Designing a minibinder for elongation factor 1-beta

A phenylalanine on a loop is the landmark of this site on elongation factor 1-beta from Methanothrix sp., and beside it lie strands bearing both hydrophobic and charged side chains. The binder is a helical protein of 77 residues. All structures and changes in binding described here come from computation, not from measurement.

Target sequence, possibly a single domain: MPDAIDVKSRATFIPARPVASQDHEVKLMGDAAVRMRVMPESTDVDLEKLAEDIKKAVPSFARMHAIEQKPIAFGLKALIVVTIMDDKGGRSPDEIEEAVRNLPGVESVEVEEVGLI

Starting binder: NRYRYYAAFLRRVLSGEDPFAHLDEIEAIYRRNGASEEDERRFQRIILRAYRRPDEYREYSREFVRLFREVMEEIEQ

Folding the sequences together gives this model.
Amino acid sequence: MPDAIDVKSRATFIPARPVASQDHEVKLMGDAAVRMRVMPESTDVDLEKLAEDIKKAVPSFARMHAIEQKPIAFGLKALIVVTIMDDKGGRSPDEIEEAVRNLPGVESVEVEEVGLI
Amino acid sequence: NRYRYYAAFLRRVLSGEDPFAHLDEIEAIYRRNGASEEDERRFQRIILRAYRRPDEYREYSREFVRLFREVMEEIEQ
């Protein structure tokens, strides 16, 4: 069943690699980008504050890459959240999803895509 | 006649097209007709429930259609 609220074609996915530090040995790492759609409880939720709360809630094994607001309909907006994590570190995108789901003001969280970088 | 244009679109949705695939058009019709803040919240809740429980998608799409029909009938009175 297609997603009823269609997420049309997206901009090119997360760049394959971050800028490497000049002061460290460059490691070839299997990173994963985890893209989540976060629906607020209502249009009364302060999306800027929720975005800041999400940044703080991201577990230490992952890092924040981007948050954007996406209009849905009838004044509802989603936050589209992309985090980066080590694909081989033994941790799961589910842990990120659960941390965000437990924040005040969140109605639902769905992992839309997990992409290997 | 503007009623003729969006009545044809409404008929398509009421006869079985997925309302959630056409939210931008449905919202445009809704806003053009001066819908109330209370009705907007009713649509919002159905959309949020569909995102929360995608396994119940058909039930929420039917509920959405019922609400849309109700709201448009009230506006046309």

At the outset, binder helices 2 and 3, with Phe64 from helix 4, gather around the target's Phe74. Helix 3 also runs across the target's Met39, Leu76 and Glu107. Each variant is built on and compared with the baseline, the best design so far. Substitutions are always in the binder.

Q: What happens with Y30I and R52N?

A: The predicted effect is strongly negative. On helix 2, Ile30 still meets target Phe74, but without tyrosine's aromatic ring. On helix 3, Asn52 hydrogen-bonds to target Glu107 but cannot keep arginine's salt bridge. Binder Leu48 and Tyr57 also lose touch with target Met39 and Met1, respectively. Either substitution could be responsible.

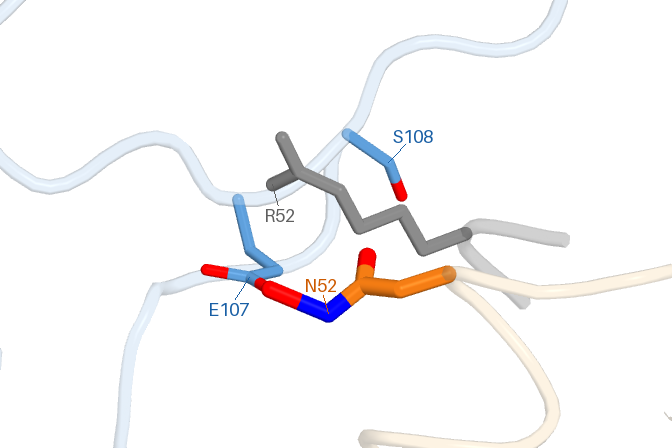
R52N beside target Glu107 and Ser108, with the old side chain gray, the new one orange and target residues blue. Dashes in these pictures mark polar contacts in a single prediction; the text counts only contacts that most of the models share.

Q: How do F20M and I47L fare?

A: This variant is predicted to bind worse. Phe20, on helix 2, rests against target Ala4, whereas methionine finds no steady partner. Leu47, on helix 3, keeps isoleucine's contacts with target Phe74 and Leu76 and adds Ala73. Touching more of the target need not mean fitting it better, though the two effects cannot be separated.

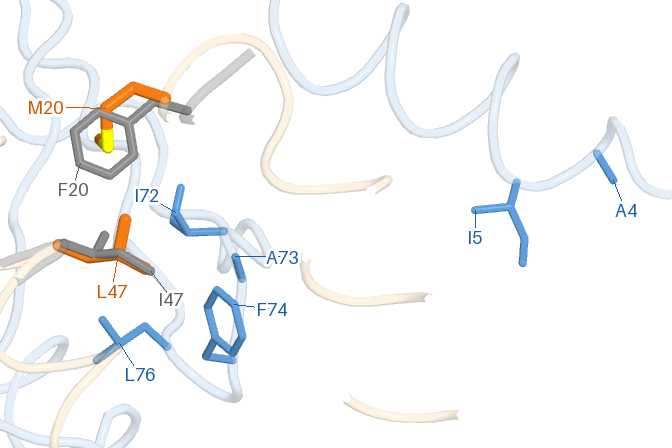
I47L and F20M with target Ala4, Ala73, Phe74 and Leu76.

Q: What does L48M do?

A: It is expected to reduce affinity sharply. Leu48, on helix 3, lies against target Met39, Leu76 and Glu107. Methionine keeps Leu76 but trades the others for Glu41. Leucine's compact, branched shape probably fills this patch better than a longer, flexible chain.

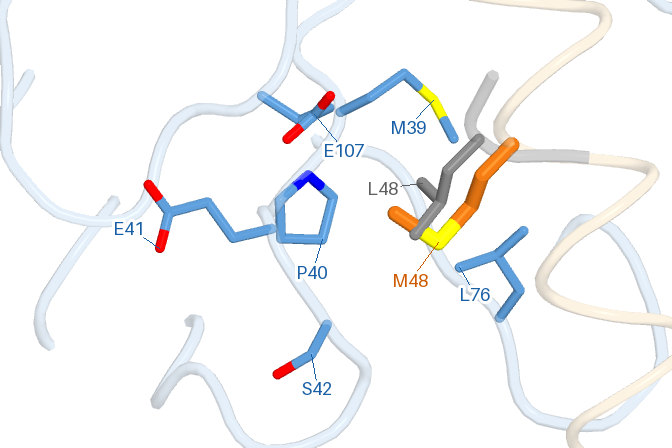
L48M among target Met39, Glu41, Leu76 and Glu107.

Q: And Y51I?

A: The variant is predicted to bind far worse. Tyr51, on helix 3, spreads across target Ile5, Arg37, Met39 and Ile72. With isoleucine, the binder cannot be placed reliably on the target. A shorter, branched side chain may be a poor stand-in for the broad ring.

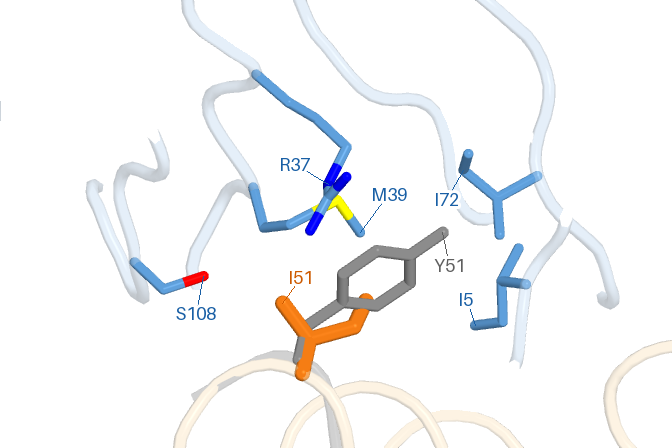
Y51I laid onto the earlier design's pose, near target Ile5, Arg37, Met39 and Ile72.

Q: What comes of pairing F43L with Q44K?

A: The predicted effect is large and negative. In helix 3, Phe43 presses on target Phe74, while Gln44 hydrogen-bonds to that residue's backbone and touches target Leu76. The variant has no dependable modelled pose, so its contacts are unknown. Losing the ring, replacing the amide with a positive charge, or both could be the cause.

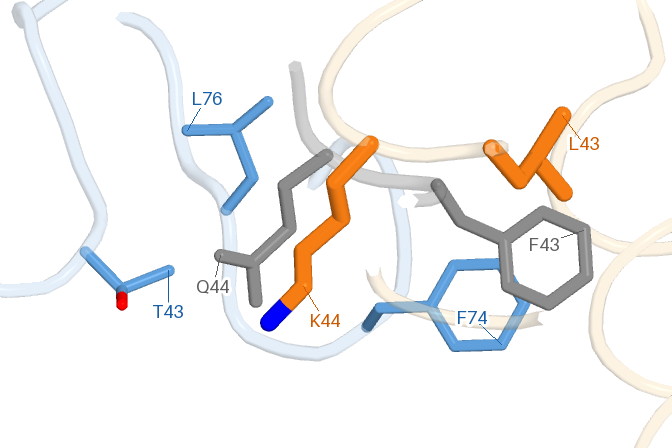
Q44K and F43L near target Thr43, Phe74 and Leu76.

Q: How about E40D with Y51G?

A: Together they are expected to reduce affinity. Both sit in helix 3. The shorter Asp40 only grazes target Phe74, which glutamate lies against. Gly51 gives up all of tyrosine's packing and just brushes target Ser108. Lost surface is a plausible cause, though the contacts do not explain why the drop is smaller than with Y51I.

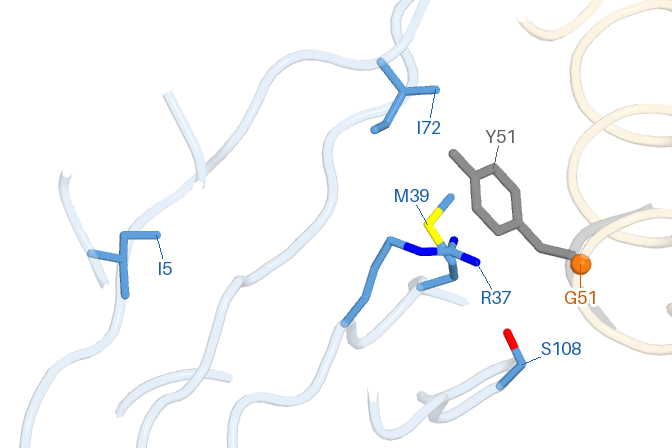
Y51G with target Ile5, Arg37, Met39, Ile72 and Ser108.

Q: What is the effect of D18W?

A: The binder is predicted to bind worse. Asp18, in a loop, makes only glancing contact with target Ala4, and tryptophan makes no lasting contact. So small a change at the interface does little to explain the result.

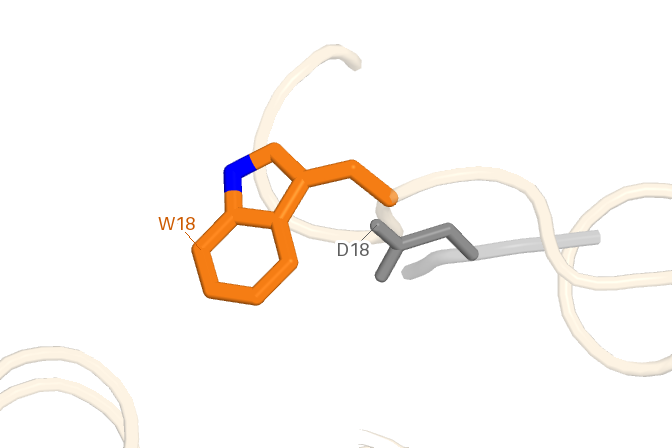
D18W, with the old binder laid onto the new pose and no target residue near enough to draw.

Q: What follows from R52A and Y57R?

A: The predicted effect is roughly neutral. Ala52 gives up arginine's salt bridge and backbone hydrogen bond to target Glu107. On helix 4, Arg57 loses tyrosine's contacts with target Met1 and Ala4. These interactions may be worth little, or the substitutions may offset each other. The starting design remains the baseline.

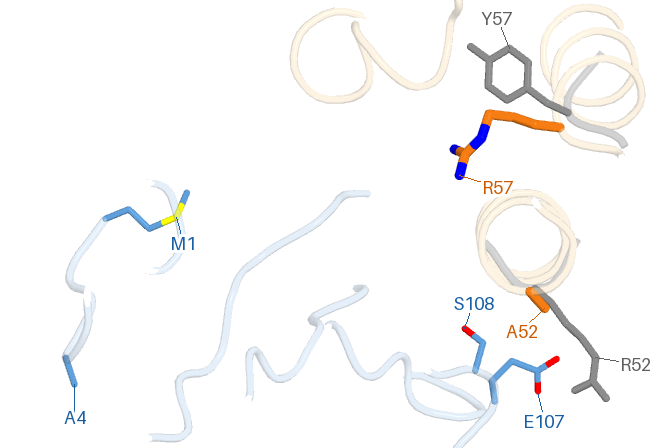
R52A and Y57R with target Met1, Ala4, Glu107 and Ser108.

Q: What about E27D and A35G?

A: The predicted effect is positive, and this variant becomes the baseline. On helix 2, Asp27 keeps glutamate's packing on target Ala73 and Phe74 and its hydrogen bond to the Phe74 backbone. Binder Ile26 now touches Phe74 too, while Tyr57 leaves target Met1. Loop position 35 has no steady target contact either way. A shorter acid might draw the helix closer, or glycine might ease the loop, but neither is tested alone.

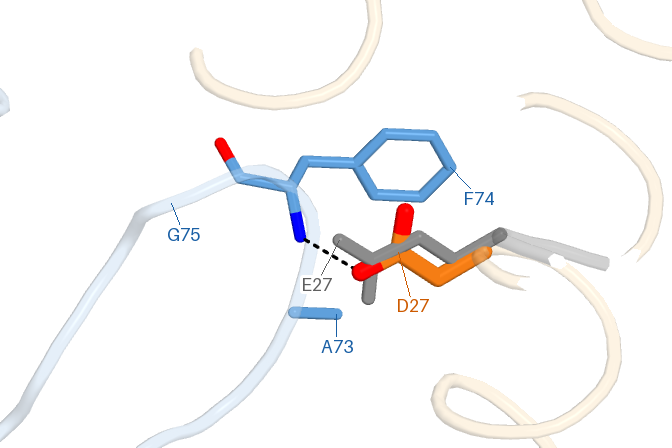
E27D beside target Ala73, Phe74 and Gly75.

Q: How does the new baseline respond to D27M and I47Y?

A: The pair is expected to reduce affinity greatly, and the pose becomes uncertain. Methionine cannot reproduce Asp27's hydrogen bond to the target backbone. Tyrosine may also be too bulky for the space Ile47 fills against target Phe74 and Leu76.

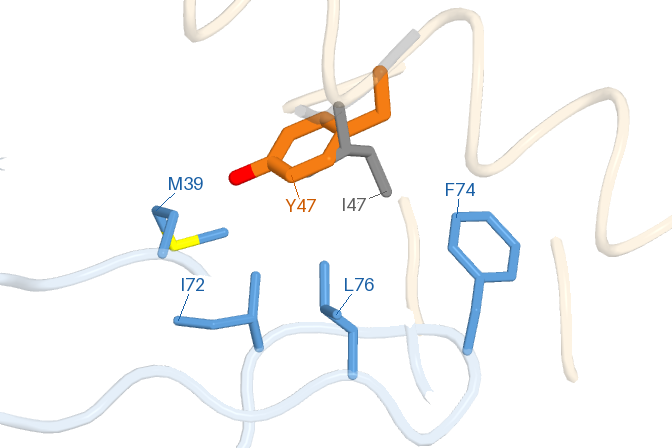
I47Y among target Met39, Ile72, Phe74 and Leu76.

Q: What does Q44E do?

A: This variant is predicted to bind much worse. Glu44 touches target Thr43 and Phe74 but loses glutamine's hydrogen bond to the Phe74 backbone and its contact with Leu76. The side chains are similar in size, yet an amide can donate a hydrogen bond and a carboxylate cannot. That suggests the target offers a backbone carbonyl here.

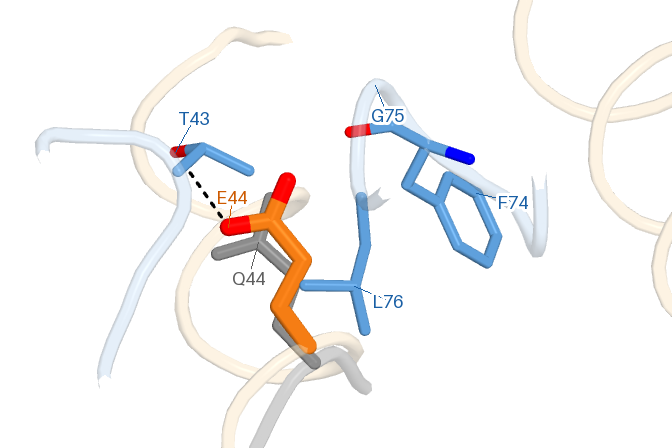
Q44E with target Thr43, Phe74, Gly75 and Leu76.

Q: What happens with L14P and D27E?

A: Predicted binding is about the same, and the baseline stands. Glu27 makes the same contacts as aspartate, including the hydrogen bond to target Phe74, and binder Tyr51 picks up target Ile72. Position 14, in helix 1, has no steady target contact, although proline generally strains helices. Either acid seems acceptable at 27, which cautions against crediting the earlier gain to E27D alone.

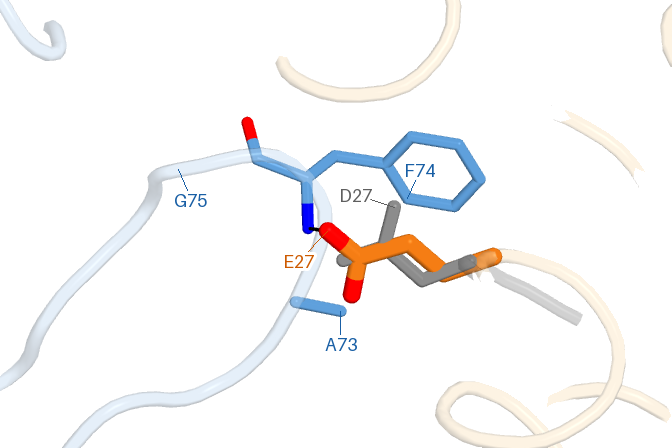
D27E next to target Ala73, Phe74 and Gly75.

Q: And R52A by itself?

A: It is expected to leave affinity essentially unchanged, and it is not kept. Alanine scarcely reaches target Glu107 and Ser108, so the salt bridge and backbone hydrogen bond disappear. Charge pairs at a protein surface often gain little over contact with water, which may be the case here.

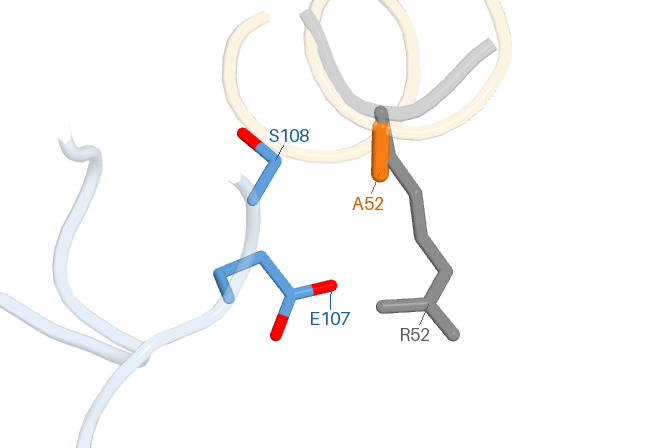
R52A near target Glu107 and Ser108.

Q: How does L48Y fare?

A: Its predicted effect is severely negative. No trustworthy pose emerges once tyrosine replaces the leucine lying against target Met39, Leu76 and Glu107. Taken with L48M, this suggests a space that needs a particular shape, where a bigger side chain is no help.

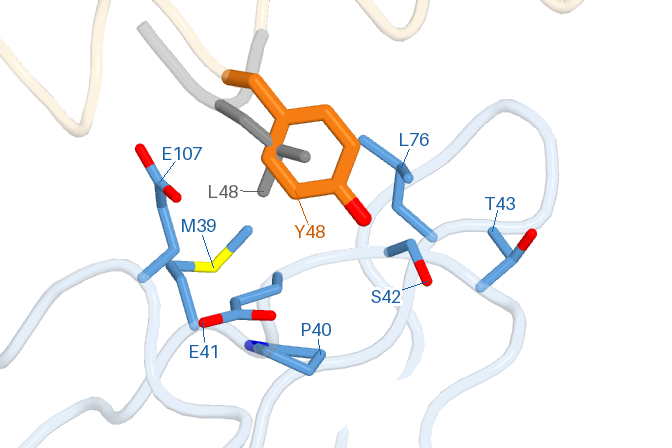
L48Y with target Met39, Glu41, Leu76 and Glu107.

Q: What results from I26A?

A: It is expected to enhance affinity, and it joins the baseline. On helix 2, Ala26 still touches target Phe74, as isoleucine does, while binder Leu23 loses target Ala73. The contacts show no obvious gain. Alanine may leave the target's ring more room, and it generally suits a helix well.

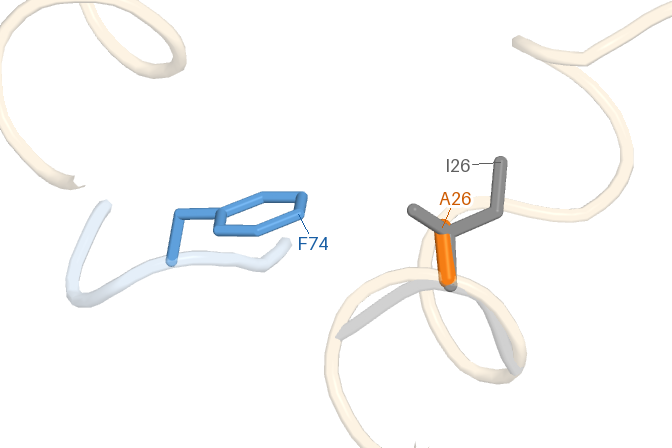
I26A beside target Phe74, with the old binder laid onto the new pose.

Q: What do A21E and D27V do together?

A: The variant is predicted to bind worse. On helix 2, Glu21 skims target Asp6 and Arg10, where alanine has no steady contact. Val27 still lies against target Ala73 and Phe74 but cannot make aspartate's hydrogen bond. Binder Leu23 regains Ala73, and Ala26 loses Phe74. The missing hydrogen bond is the likelier cause, though it is not isolated.

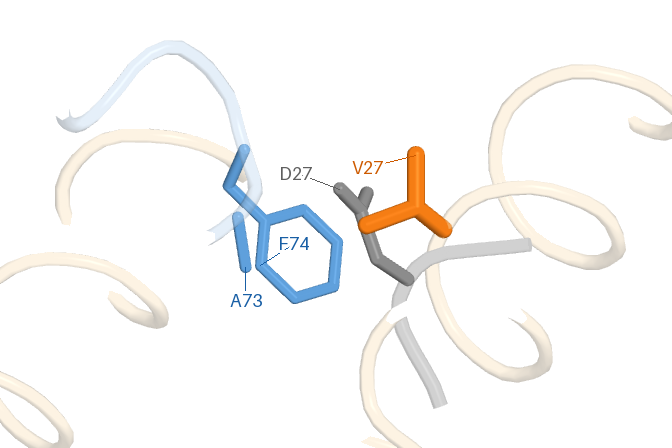
D27V against target Ala73 and Phe74.

Q: And A21K with D27L?

A: Here the predicted effect is heavily negative. Lys21, like alanine, has no steady target partner. Leu27 touches target Phe74 but loses Ala73 and the hydrogen bond. Binder Ala26 and Tyr30 come away from Phe74, while Leu23 gains Ala73 and Phe74, and Tyr51 gains target Ile72. Helix 2 appears to shift, perhaps because its polar anchor is gone.

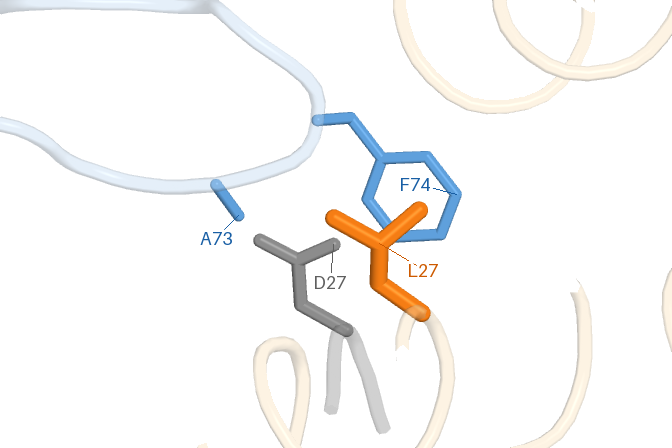
D27L with target Ala73 and Phe74.

Q: What comes of F20L and R52Q?

A: They are expected to reduce affinity substantially. Phe20 has no steady target contact in this baseline, nor does leucine. Gln52 still touches target Glu107 but loses the salt bridge, and binder Gln44 no longer packs against target Phe74. Since R52A is neutral, the salt bridge alone is a poor explanation. Glutamine may fit badly, or Phe20 may support the binder's own fold.

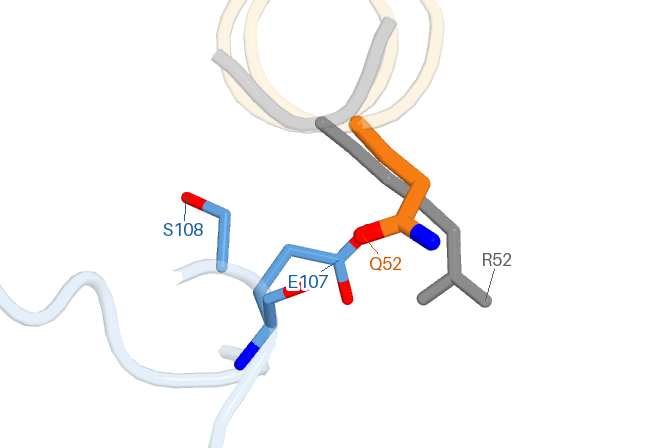
R52Q beside target Glu107 and Ser108.

Q: How do V13L and Y57R fare?

A: This variant is predicted to bind better and becomes the baseline. Neither position 13, in helix 1, nor position 57, in helix 4, holds steady contact with the target before or after, so contacts do not explain the gain. Leucine may stabilize its helix, or arginine may be drawn toward target Asp3, but both ideas are conjecture.

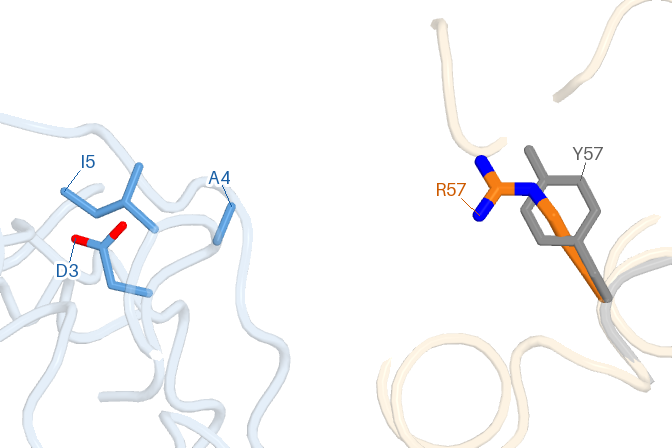
Y57R near target Asp3, Ala4 and Ile5.

That variant is the best overall. It carries V13L, I26A, E27D, A35G and Y57R, has a confidently modelled interface, and is predicted to bind far better than the starting design.

Final binder: NRYRYYAAFLRRLLSGEDPFAHLDEADAIYRRNGGSEEDERRFQRIILRAYRRPDERREYSREFVRLFREVMEEIEQ

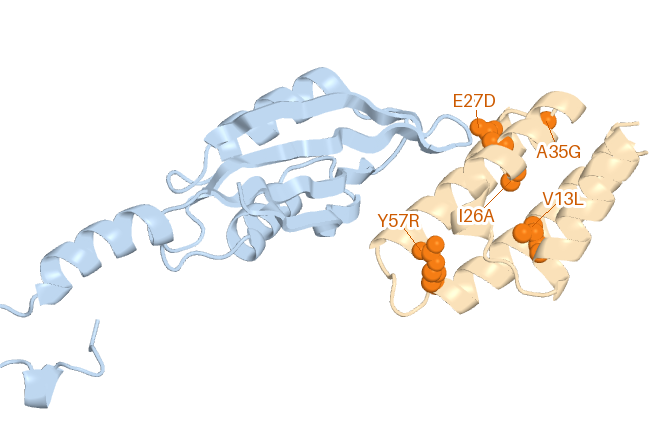
The final complex, with the target pale blue, the binder pale orange and side chains that differ from the start as orange spheres.

The predictions favor a binder that encloses target Phe74 and also grips its backbone. Binder Ala26, Tyr30, Glu40, Phe43, Ile47 and Phe64 surround the ring. Among these, only position 26 is changed alone, and there a small side chain is preferred to isoleucine. The backbone is best served by an acid at binder position 27, either aspartate or glutamate, and by glutamine at 44. Every variant with a hydrophobic residue at 27 or a charge at 44 is predicted to bind worse, although only Q44E is tested singly.

Along the strands, the predictions favor binder Leu48 against target Met39 and Leu76, and the broad ring of binder Tyr51 over target Arg37 and Met39. They argue against methionine or tyrosine at 48 and against shrinking 51. The salt bridge from binder Arg52 to target Glu107 appears optional, since alanine serves about as well, but variants carrying asparagine or glutamine there do poorly. Overall, the predictions reward a close fit and backbone hydrogen bonds more than added bulk.